Side-chain replacements in a nanobody against phosphinothricin N-acetyltransferase

The target is phosphinothricin N-acetyltransferase from Suttonella: MTYQIRSYQPEDAAAIAEIFAYYVCHTTISFAETAPDAAQTAALAEDIRALSPYFVAELEGEVMGYAYAKPWGKMAGFARTYESTIYLRHSRDKALCKGMGEALYKALIEGIAAQSKVRSLYGVVVADNLPSHRLHEKLGFTKAAVLTDIGYKQGQWLDLWYWRYDFY

The starting nanobody, numbered sequentially rather than by an antibody scheme, is: QVQLQESGGGLVQAGGSLRLSCAASGNISSIFGMGWYRQAPGKEREFVAGIGDTSTFYADSVKGRFTISRDNAKNTVYLQMNSLKPEDTAVYYCAARVDGVSGNYWGQGTQVTVSS

Folding the sequences together gives this model.
């Protein structure tokens, strides 16, 4: 028994909102202060899907994680540089979901390569998120930059590491 | 290291078919995605089709005409190209993405020429 990677469907938005809300409310992993609800999540997903693949991991009908990307910024010069987003359900069964983050990220990399002329993909990771650093390293990302004291949450200043994957 | 060897290119009339093969050797256990790109003279190399563990992907220009498939026992990926058009003329390159390395390993390429 194992998870399946598939494209996002609008019905997934509620589960995705729930997954993200944990990280917003209980961690420093996301710098967001408030989490979008299901309707806001669905609306954002439509904007994202216009530009990027959007994958979910599903186990026995339940969404266990999601991944997508978007252009680094609004200006036309950023169109070939993307930033990834990947989150796994906090309460997931770790044994049944082993390797799921890797599987989601690999699907995203393949999907971006297929849909765009994107040259580089960045993952932006808070310094103390060790599992995420290990995942980026395993997939062949290299550390491109560190910005110290760039975020503030839960009474502490936070560093961001920028991991880069080059398609060519 | 991974080595990729393409075969199956050639000259075909518009409307015809060709099947490309790409055999992988070396550290094949680290491959997590394979695919085909093509490059016409004076243009950037562009994606054609890809195959990962659970998904296949196609460029819009080839959807419905090209099919990618894999024979894991032979470590070989195939591209079945049907309903070929003159604009499909290019050098076709096999590509592999591997754990721990950004970017692709590339084959040497095989020429496909579609005459009208």
């Amino acid at each position: 028994m194992t998870y399946q990677i598939r494209s996002y469907q609008p019905e997934d938005a509620a589960a995705i909102a729930e997954i993200f809300a944990y990280y917003v409310c209980h961690t420093t992993i996301s710098f967001a202060e408030t989490a979008p609800d299901a309707a806001q999540t669905a609306a954002l997903a439509e904007d994202i899907r216009a530009l990027s693949p959007y994958f979910v991991a599903e186990l026995e009908g339940e969404v266990m994680g999601y991944a997508y990307a978007k252009p680094w910024g609004k200006m036309a010069g950023f169109a070939r540089t993307y930033e990834s987003t990947i989150y796994l359900r906090h309460s997931r069964d770790k044994a049944l979901c082993k390797g799921m983050g890797e599987a989601l990220y690999k699907a995203l990399i393949e999907g971006i390569a297929a849909q765009s002329k994107v040259r580089s993909l960045y993952g932006v990771v808070v310094a103390d998120n060790l599992p995420s650093h290990r995942l980026h390293e395993k997939l062949g990302f290299t550390k491109a930059a560190v910005l110290t004291d760039i975020g503030y949450k839960q009474g502490q200043w936070l560093d961001l590491w920028y991991w880069r994957y080059d398609f060519y | 290291q991974v080595q990729l060897q393409e075969s199956g290119g050639g000259l075909v009339q518009a409307g015809g078919s060709l099947r490309l093969s790409c055999a992988a050797s070396g550290n094949i256990s680290s491959i997590f995605g394979m695919g085909w790109y093509r490059q016409a003279p004076g243009k950037e190399r562009e994606f054609v089709a890809g195959i990962g563990d659970t998904s296949t992907f196609y460029a819009d220009s080839v959807k419905g005409r090209f099919t990618i498939s894999r024979d894991n026992a032979k470590n070989t990926v195939y591209l079945q190209m049907n309903s070929l058009k003159p604009e499909d003329t290019a050098v076709y390159y096999c590509a592999a993405r591997v754990d721990g390395v950004s970017g692709n390993y590339w084959g040497q390429g095989t020429q496909v020429t579609v005459s009208s």

Every structure and outcome described here is a computed prediction, not a laboratory measurement.

The first variant, G100V in the nanobody's CDR3, is expected to reduce affinity. G100 forms a backbone-to-backbone hydrogen bond with target K138, at the end of a helix. With valine, the model finds no reliable binding arrangement. A branched side chain may crowd this close approach or restrict the backbone angles it needs. The starting design remains the current lead.

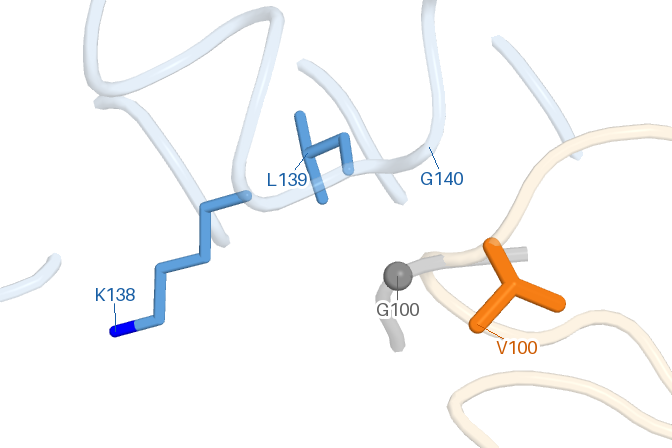
G100V beside target K138, L139 and G140, with the old side chain in gray, the new one in orange and target residues in blue. Only one of the repeated predictions is pictured each time, with dashes for its possible hydrogen bonds; the discussion ignores those that don't recur across predictions.

With T54S in CDR2, predicted binding is essentially unchanged. T54 only grazes I5 on a target strand, and serine, one methyl group smaller, makes no consistent contact. That marginal touch seems to contribute little, and threonine stays.

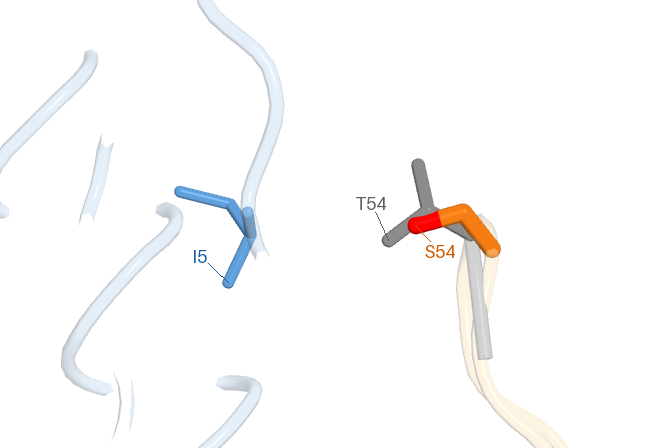
T54S near target I5.

R97Q in CDR3 scores below the current lead. R97 lies against E110 on a target helix and forms a salt bridge with it. Glutamine is shorter and neutral, so it cannot supply that charge pairing, and the variant has no dependable predicted placement. Arginine is retained.

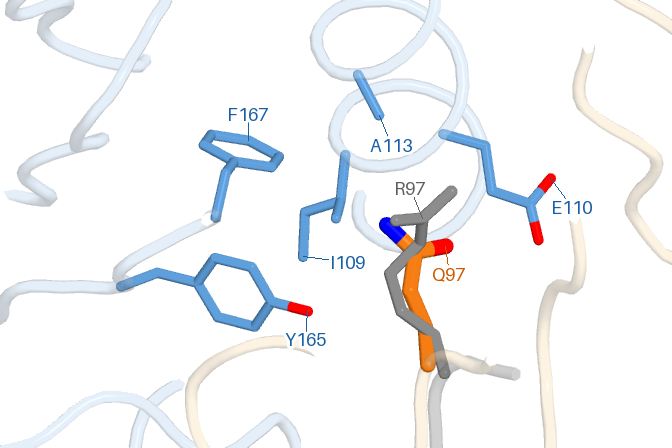
R97Q with target I109, E110, A113, Y165 and F167.

The CDR3 replacement G103A is expected to reduce affinity. The backbone of G103 hydrogen-bonds to that of D166 on a target strand, whereas the alanine variant cannot be positioned with confidence. Backbone pairing brings two chains very close, and even a methyl group may interfere with the required geometry.

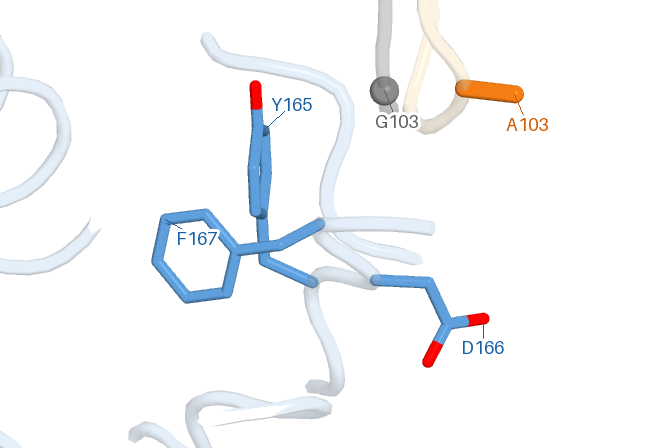
G103A next to target Y165, D166 and F167.

D99R, also in CDR3, improves predicted binding. D99 forms a salt bridge with target K106 but sits close to the like charge of target E102. Arginine reverses these relationships, pairing with E102 while approaching the positive target residues K106 and K138. It also packs against both lysines, and nanobody R97 gains packing on target I109. The new salt bridge and added packing apparently outweigh the repulsion, which a long, flexible side chain may be better able to accommodate. This variant becomes the current lead.

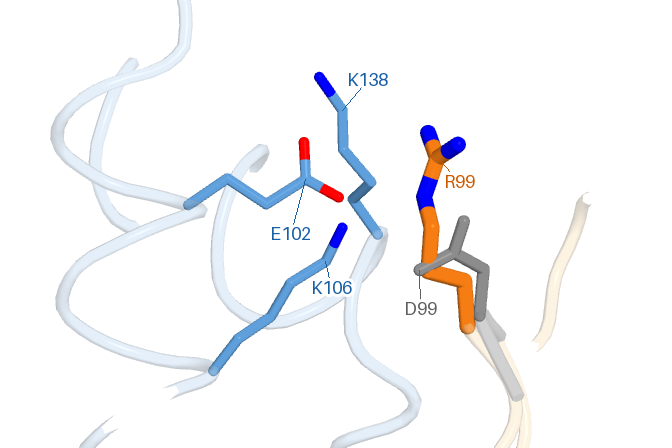
D99R among target E102, K106 and K138.

Predicted binding is greatly reduced by S102W in CDR3. The small serine hydrogen-bonds to the backbone of target G140 and D166 and rests against target Y165. Tryptophan removes the hydroxyl and introduces a large double ring, probably more than this space can hold. No credible complex emerges, and serine is kept.

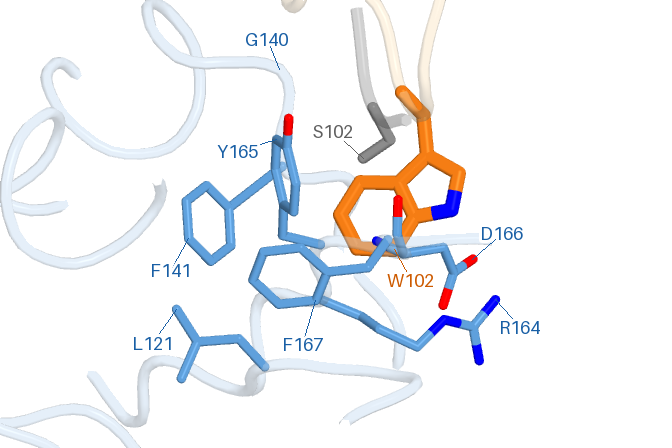
S102W, overlaid on the earlier design's pose, with target G140, Y165, D166 and neighboring residues.

R97V scores far below the current lead. In that lead, R97 packs against target I109, E110 and Y165, forms its salt bridge with E110 and hydrogen-bonds to Y165. Valine is too short to cover the same surface and can make neither polar interaction; the model is left unsure where the nanobody sits. Together with the glutamine result, this suggests that the position needs reach and positive charge.

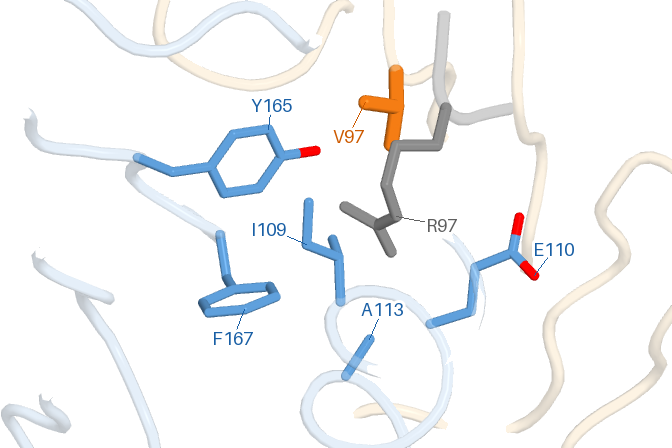
R97V with target I109, E110, A113, Y165 and F167.

G33I in CDR1 scores about level with the current lead. Glycine makes only a glancing contact with target E110, while isoleucine packs against E110 and A114. However, the nanobody also adopts a different pose, so these contacts are not simply additions to the existing interface. They bring no net predicted benefit, and the replacement is not carried forward.

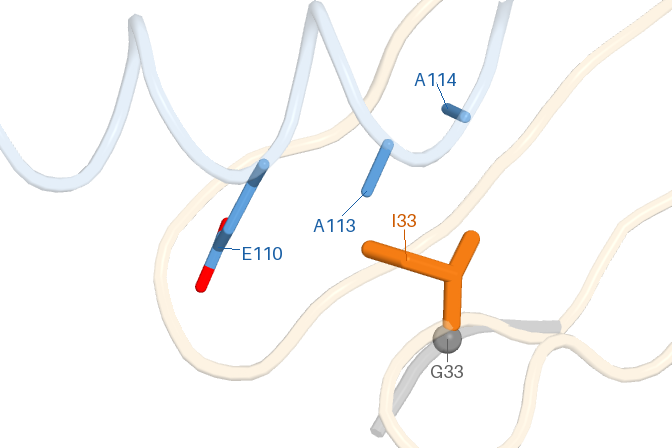
G33I by target E110, A113 and A114, with the old binder overlaid on the new pose.

G103S is expected to reduce affinity sharply. In place of the lead's backbone hydrogen bond between G103 and target D166, the prediction offers no settled arrangement. Serine is small and polar, but like alanine it adds a side-chain carbon where there may be no room for one.

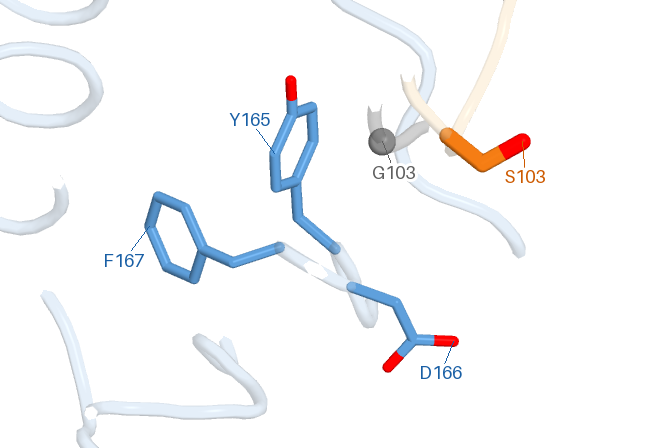
G103S next to target Y165, D166 and F167.

G103A, now made in the lead that carries R99, scores far below that lead. Again the glycine's backbone pairing with target D166 gives way to an uncertain complex. The improvement at nanobody position 99 does not make alanine acceptable here.

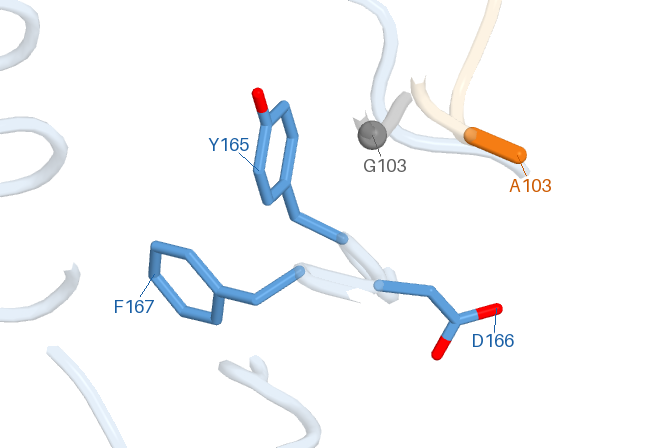
G103A, in the design carrying R99, next to target Y165, D166 and F167.

With N104R in CDR3, predicted binding falls steeply. N104 merely brushes F167 in a target loop, yet the arginine variant has no reliable placement. So slight a contact does not explain the loss. A long, charged side chain might disturb the adjoining stretch of CDR3, but this is conjecture. Asparagine stays.

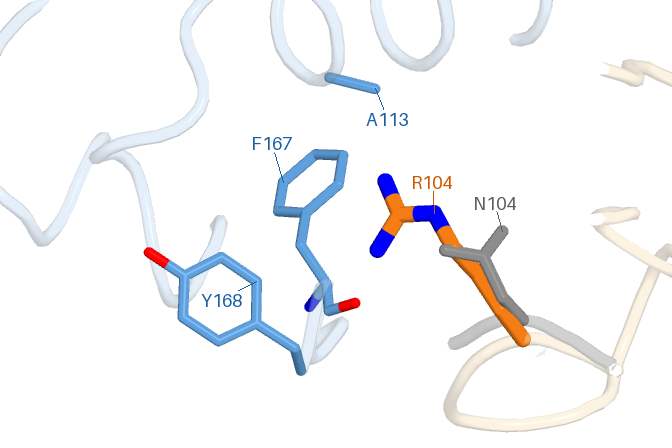
N104R, overlaid on the earlier design's pose, with target A113, F167 and Y168.

S102F is expected to reduce affinity greatly. Phenylalanine has no side-chain group to replace the serine's hydrogen bonding to the backbone of target G140 and D166, and the model cannot settle on a complex. Although serine also packs on target Y165, an aromatic neighbor is no guarantee of room for another ring. Both aromatic replacements point to a tight, polar site.

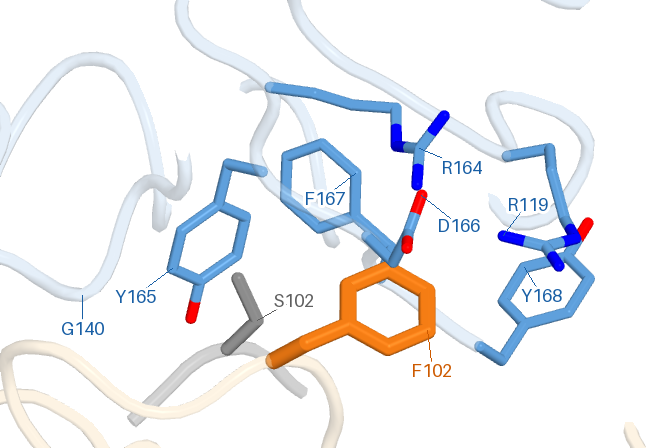
S102F, overlaid on the earlier design's pose, with target G140, Y165, D166 and neighboring residues.

G52V in CDR2 scores far above the current lead. Glycine has no persistent target contact, whereas valine packs against K106 and E110, one turn apart on the target helix. Although these residues end in charged groups, their hydrocarbon stems offer a surface for a compact nonpolar side chain.

Nearby contacts shift as well. Nanobody F32 exchanges packing on target I109 for L139, nanobody F47 gains target E110, and nanobody F57 gains target A107, while nanobody R97 gives up its packing on target E110 and Y165. Valine plausibly fills a gap and lets the surrounding side chains seat better. The variant, carrying V52 and R99, becomes the current lead.

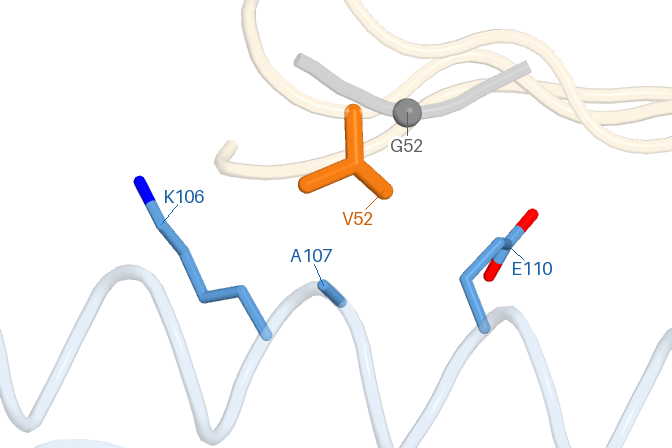
G52V against target K106, A107 and E110.

At the next position in CDR2, D53F greatly reduces predicted binding. D53 forms a salt bridge with target K106, and the phenylalanine variant yields no trustworthy arrangement. The lost charge pairing is a likely cause, though the ring's bulk may contribute. The stem of this lysine suits nonpolar packing, but its tip appears to favor an acidic partner, so aspartate is retained.

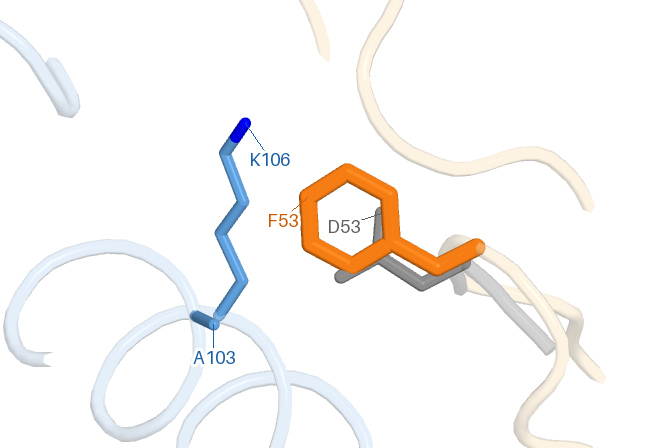
D53F near target A103 and K106.

G103N scores far below the current lead. Asparagine packs against target Y168, but the glycine's backbone hydrogen bond to target D166 disappears. Neighboring nanobody S102 also loses its hydrogen bond to the backbone of target G140 and its packing on target Y165 and D166. As the alanine and serine variants suggest, a side chain here seems to pull CDR3 out of its close fit, and the new contact does not compensate.

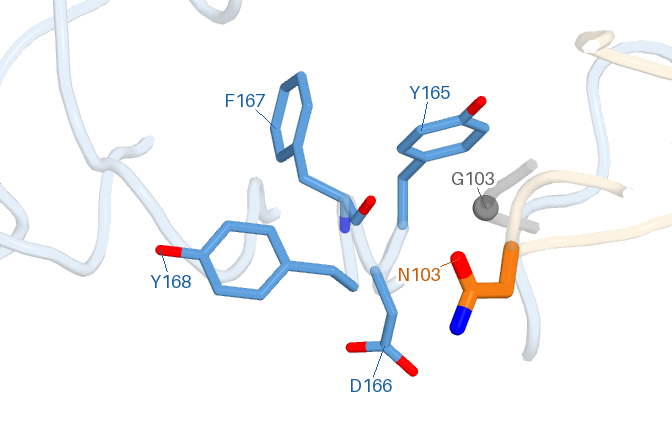
G103N with target Y165, D166, F167 and Y168.

A large drop in affinity is predicted for F57K in CDR2. Nanobody F57 covers a patch formed by target F55, on a strand, and target A107, E110 and G111, on the helix. The small alanine and glycine leave a shallow surface suited to a flat ring. Lysine could in principle pair with E110, but no convincing complex is found. Its flexible, charged side chain is probably a poor substitute for aromatic packing, and phenylalanine stays.

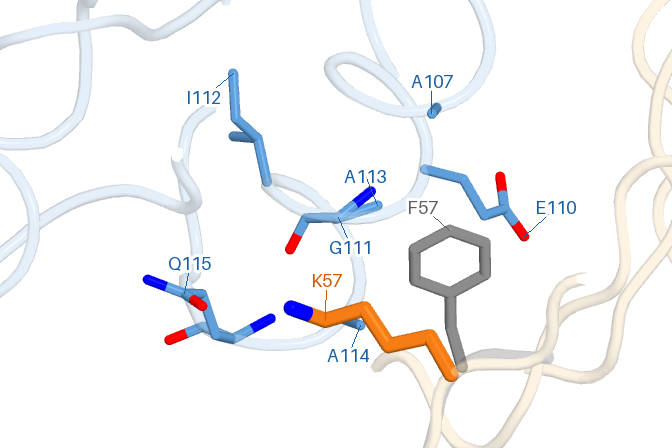
F57K, overlaid on the earlier design's pose, with target A107, E110, G111, A114 and neighboring residues.

S55L in CDR2 is expected to enhance affinity. Serine makes no lasting target contact, while the longer, nonpolar leucine reaches target I5 and packs against it. Elsewhere, nanobody N104 loses a hydrogen bond to the backbone of target F167. The added hydrophobic contact appears to be worth more than that bond, and this variant becomes the current lead.

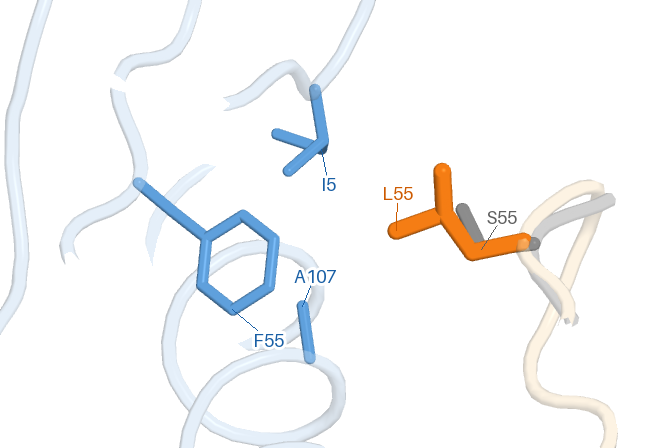
Nanobody S55L beside target I5, F55 and A107.

F32K in CDR1 scores far below the current lead. F32 packs against target K106 and L139; lysine keeps the K106 contact but loses L139. Nanobody R99 no longer sits close to the like charge of K106, yet any relief is evidently insufficient. The likely costs are the loss of nonpolar packing and the placement of a new positive charge beside a target lysine. Phenylalanine is retained.

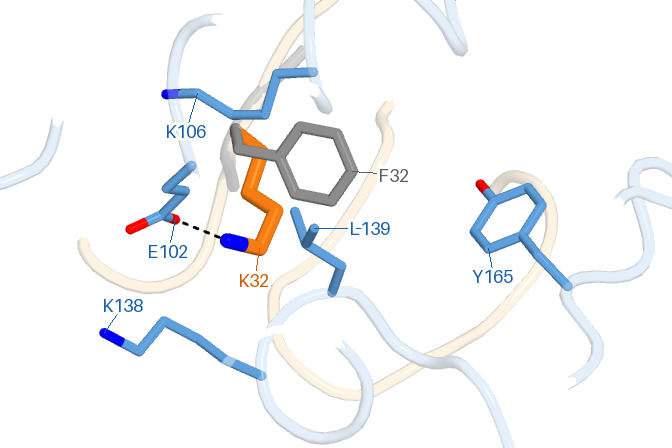
F32K with target E102, K106, K138, L139 and Y165.

The best design overall carries G52V/S55L/D99R. It scores far above the starting nanobody, and its interface is predicted with confidence. Its sequence is: QVQLQESGGGLVQAGGSLRLSCAASGNISSIFGMGWYRQAPGKEREFVAGIVDTLTFYADSVKGRFTISRDNAKNTVYLQMNSLKPEDTAVYYCAARVRGVSGNYWGQGTQVTVSS

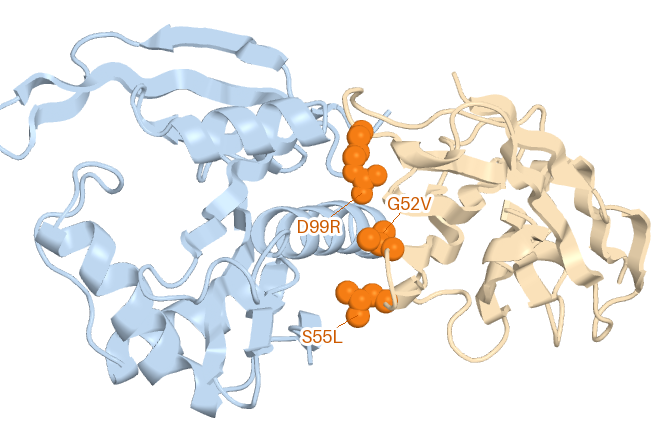
The whole final complex, with the target in pale blue, the nanobody in pale orange and the side chains that differ from the start as orange spheres.

Against this target, the predictions favor nonpolar coverage of the helix running from E102 to A114 and the surfaces beside it. On the nanobody, that means a compact hydrophobic residue such as valine at 52 against target K106 and E110, leucine at 55 reaching target I5, and aromatic rings at 32 and 57 against target L139 and the patch around target F55, respectively. Both gains in CDR2 come from positions that previously made no regular contact.

The predictions also favor matched charges along that helix: nanobody R97 with target E110, nanobody R99 with target E102, and nanobody D53 with target K106. The framework adds packing from F47 on target E110, A113 and A114 and a salt bridge from E44 to target R80, although no variant tests either residue.

Where CDR3 meets the target backbone at K138, G140 and D166, the predictions favor small residues: glycine at nanobody positions 100 and 103, and serine at 102. They argue against any side chain at 103, valine at 100, aromatic bulk at 102 and arginine at 104, as well as against neutralizing R97 or D53 or exchanging F32 or F57 for lysine.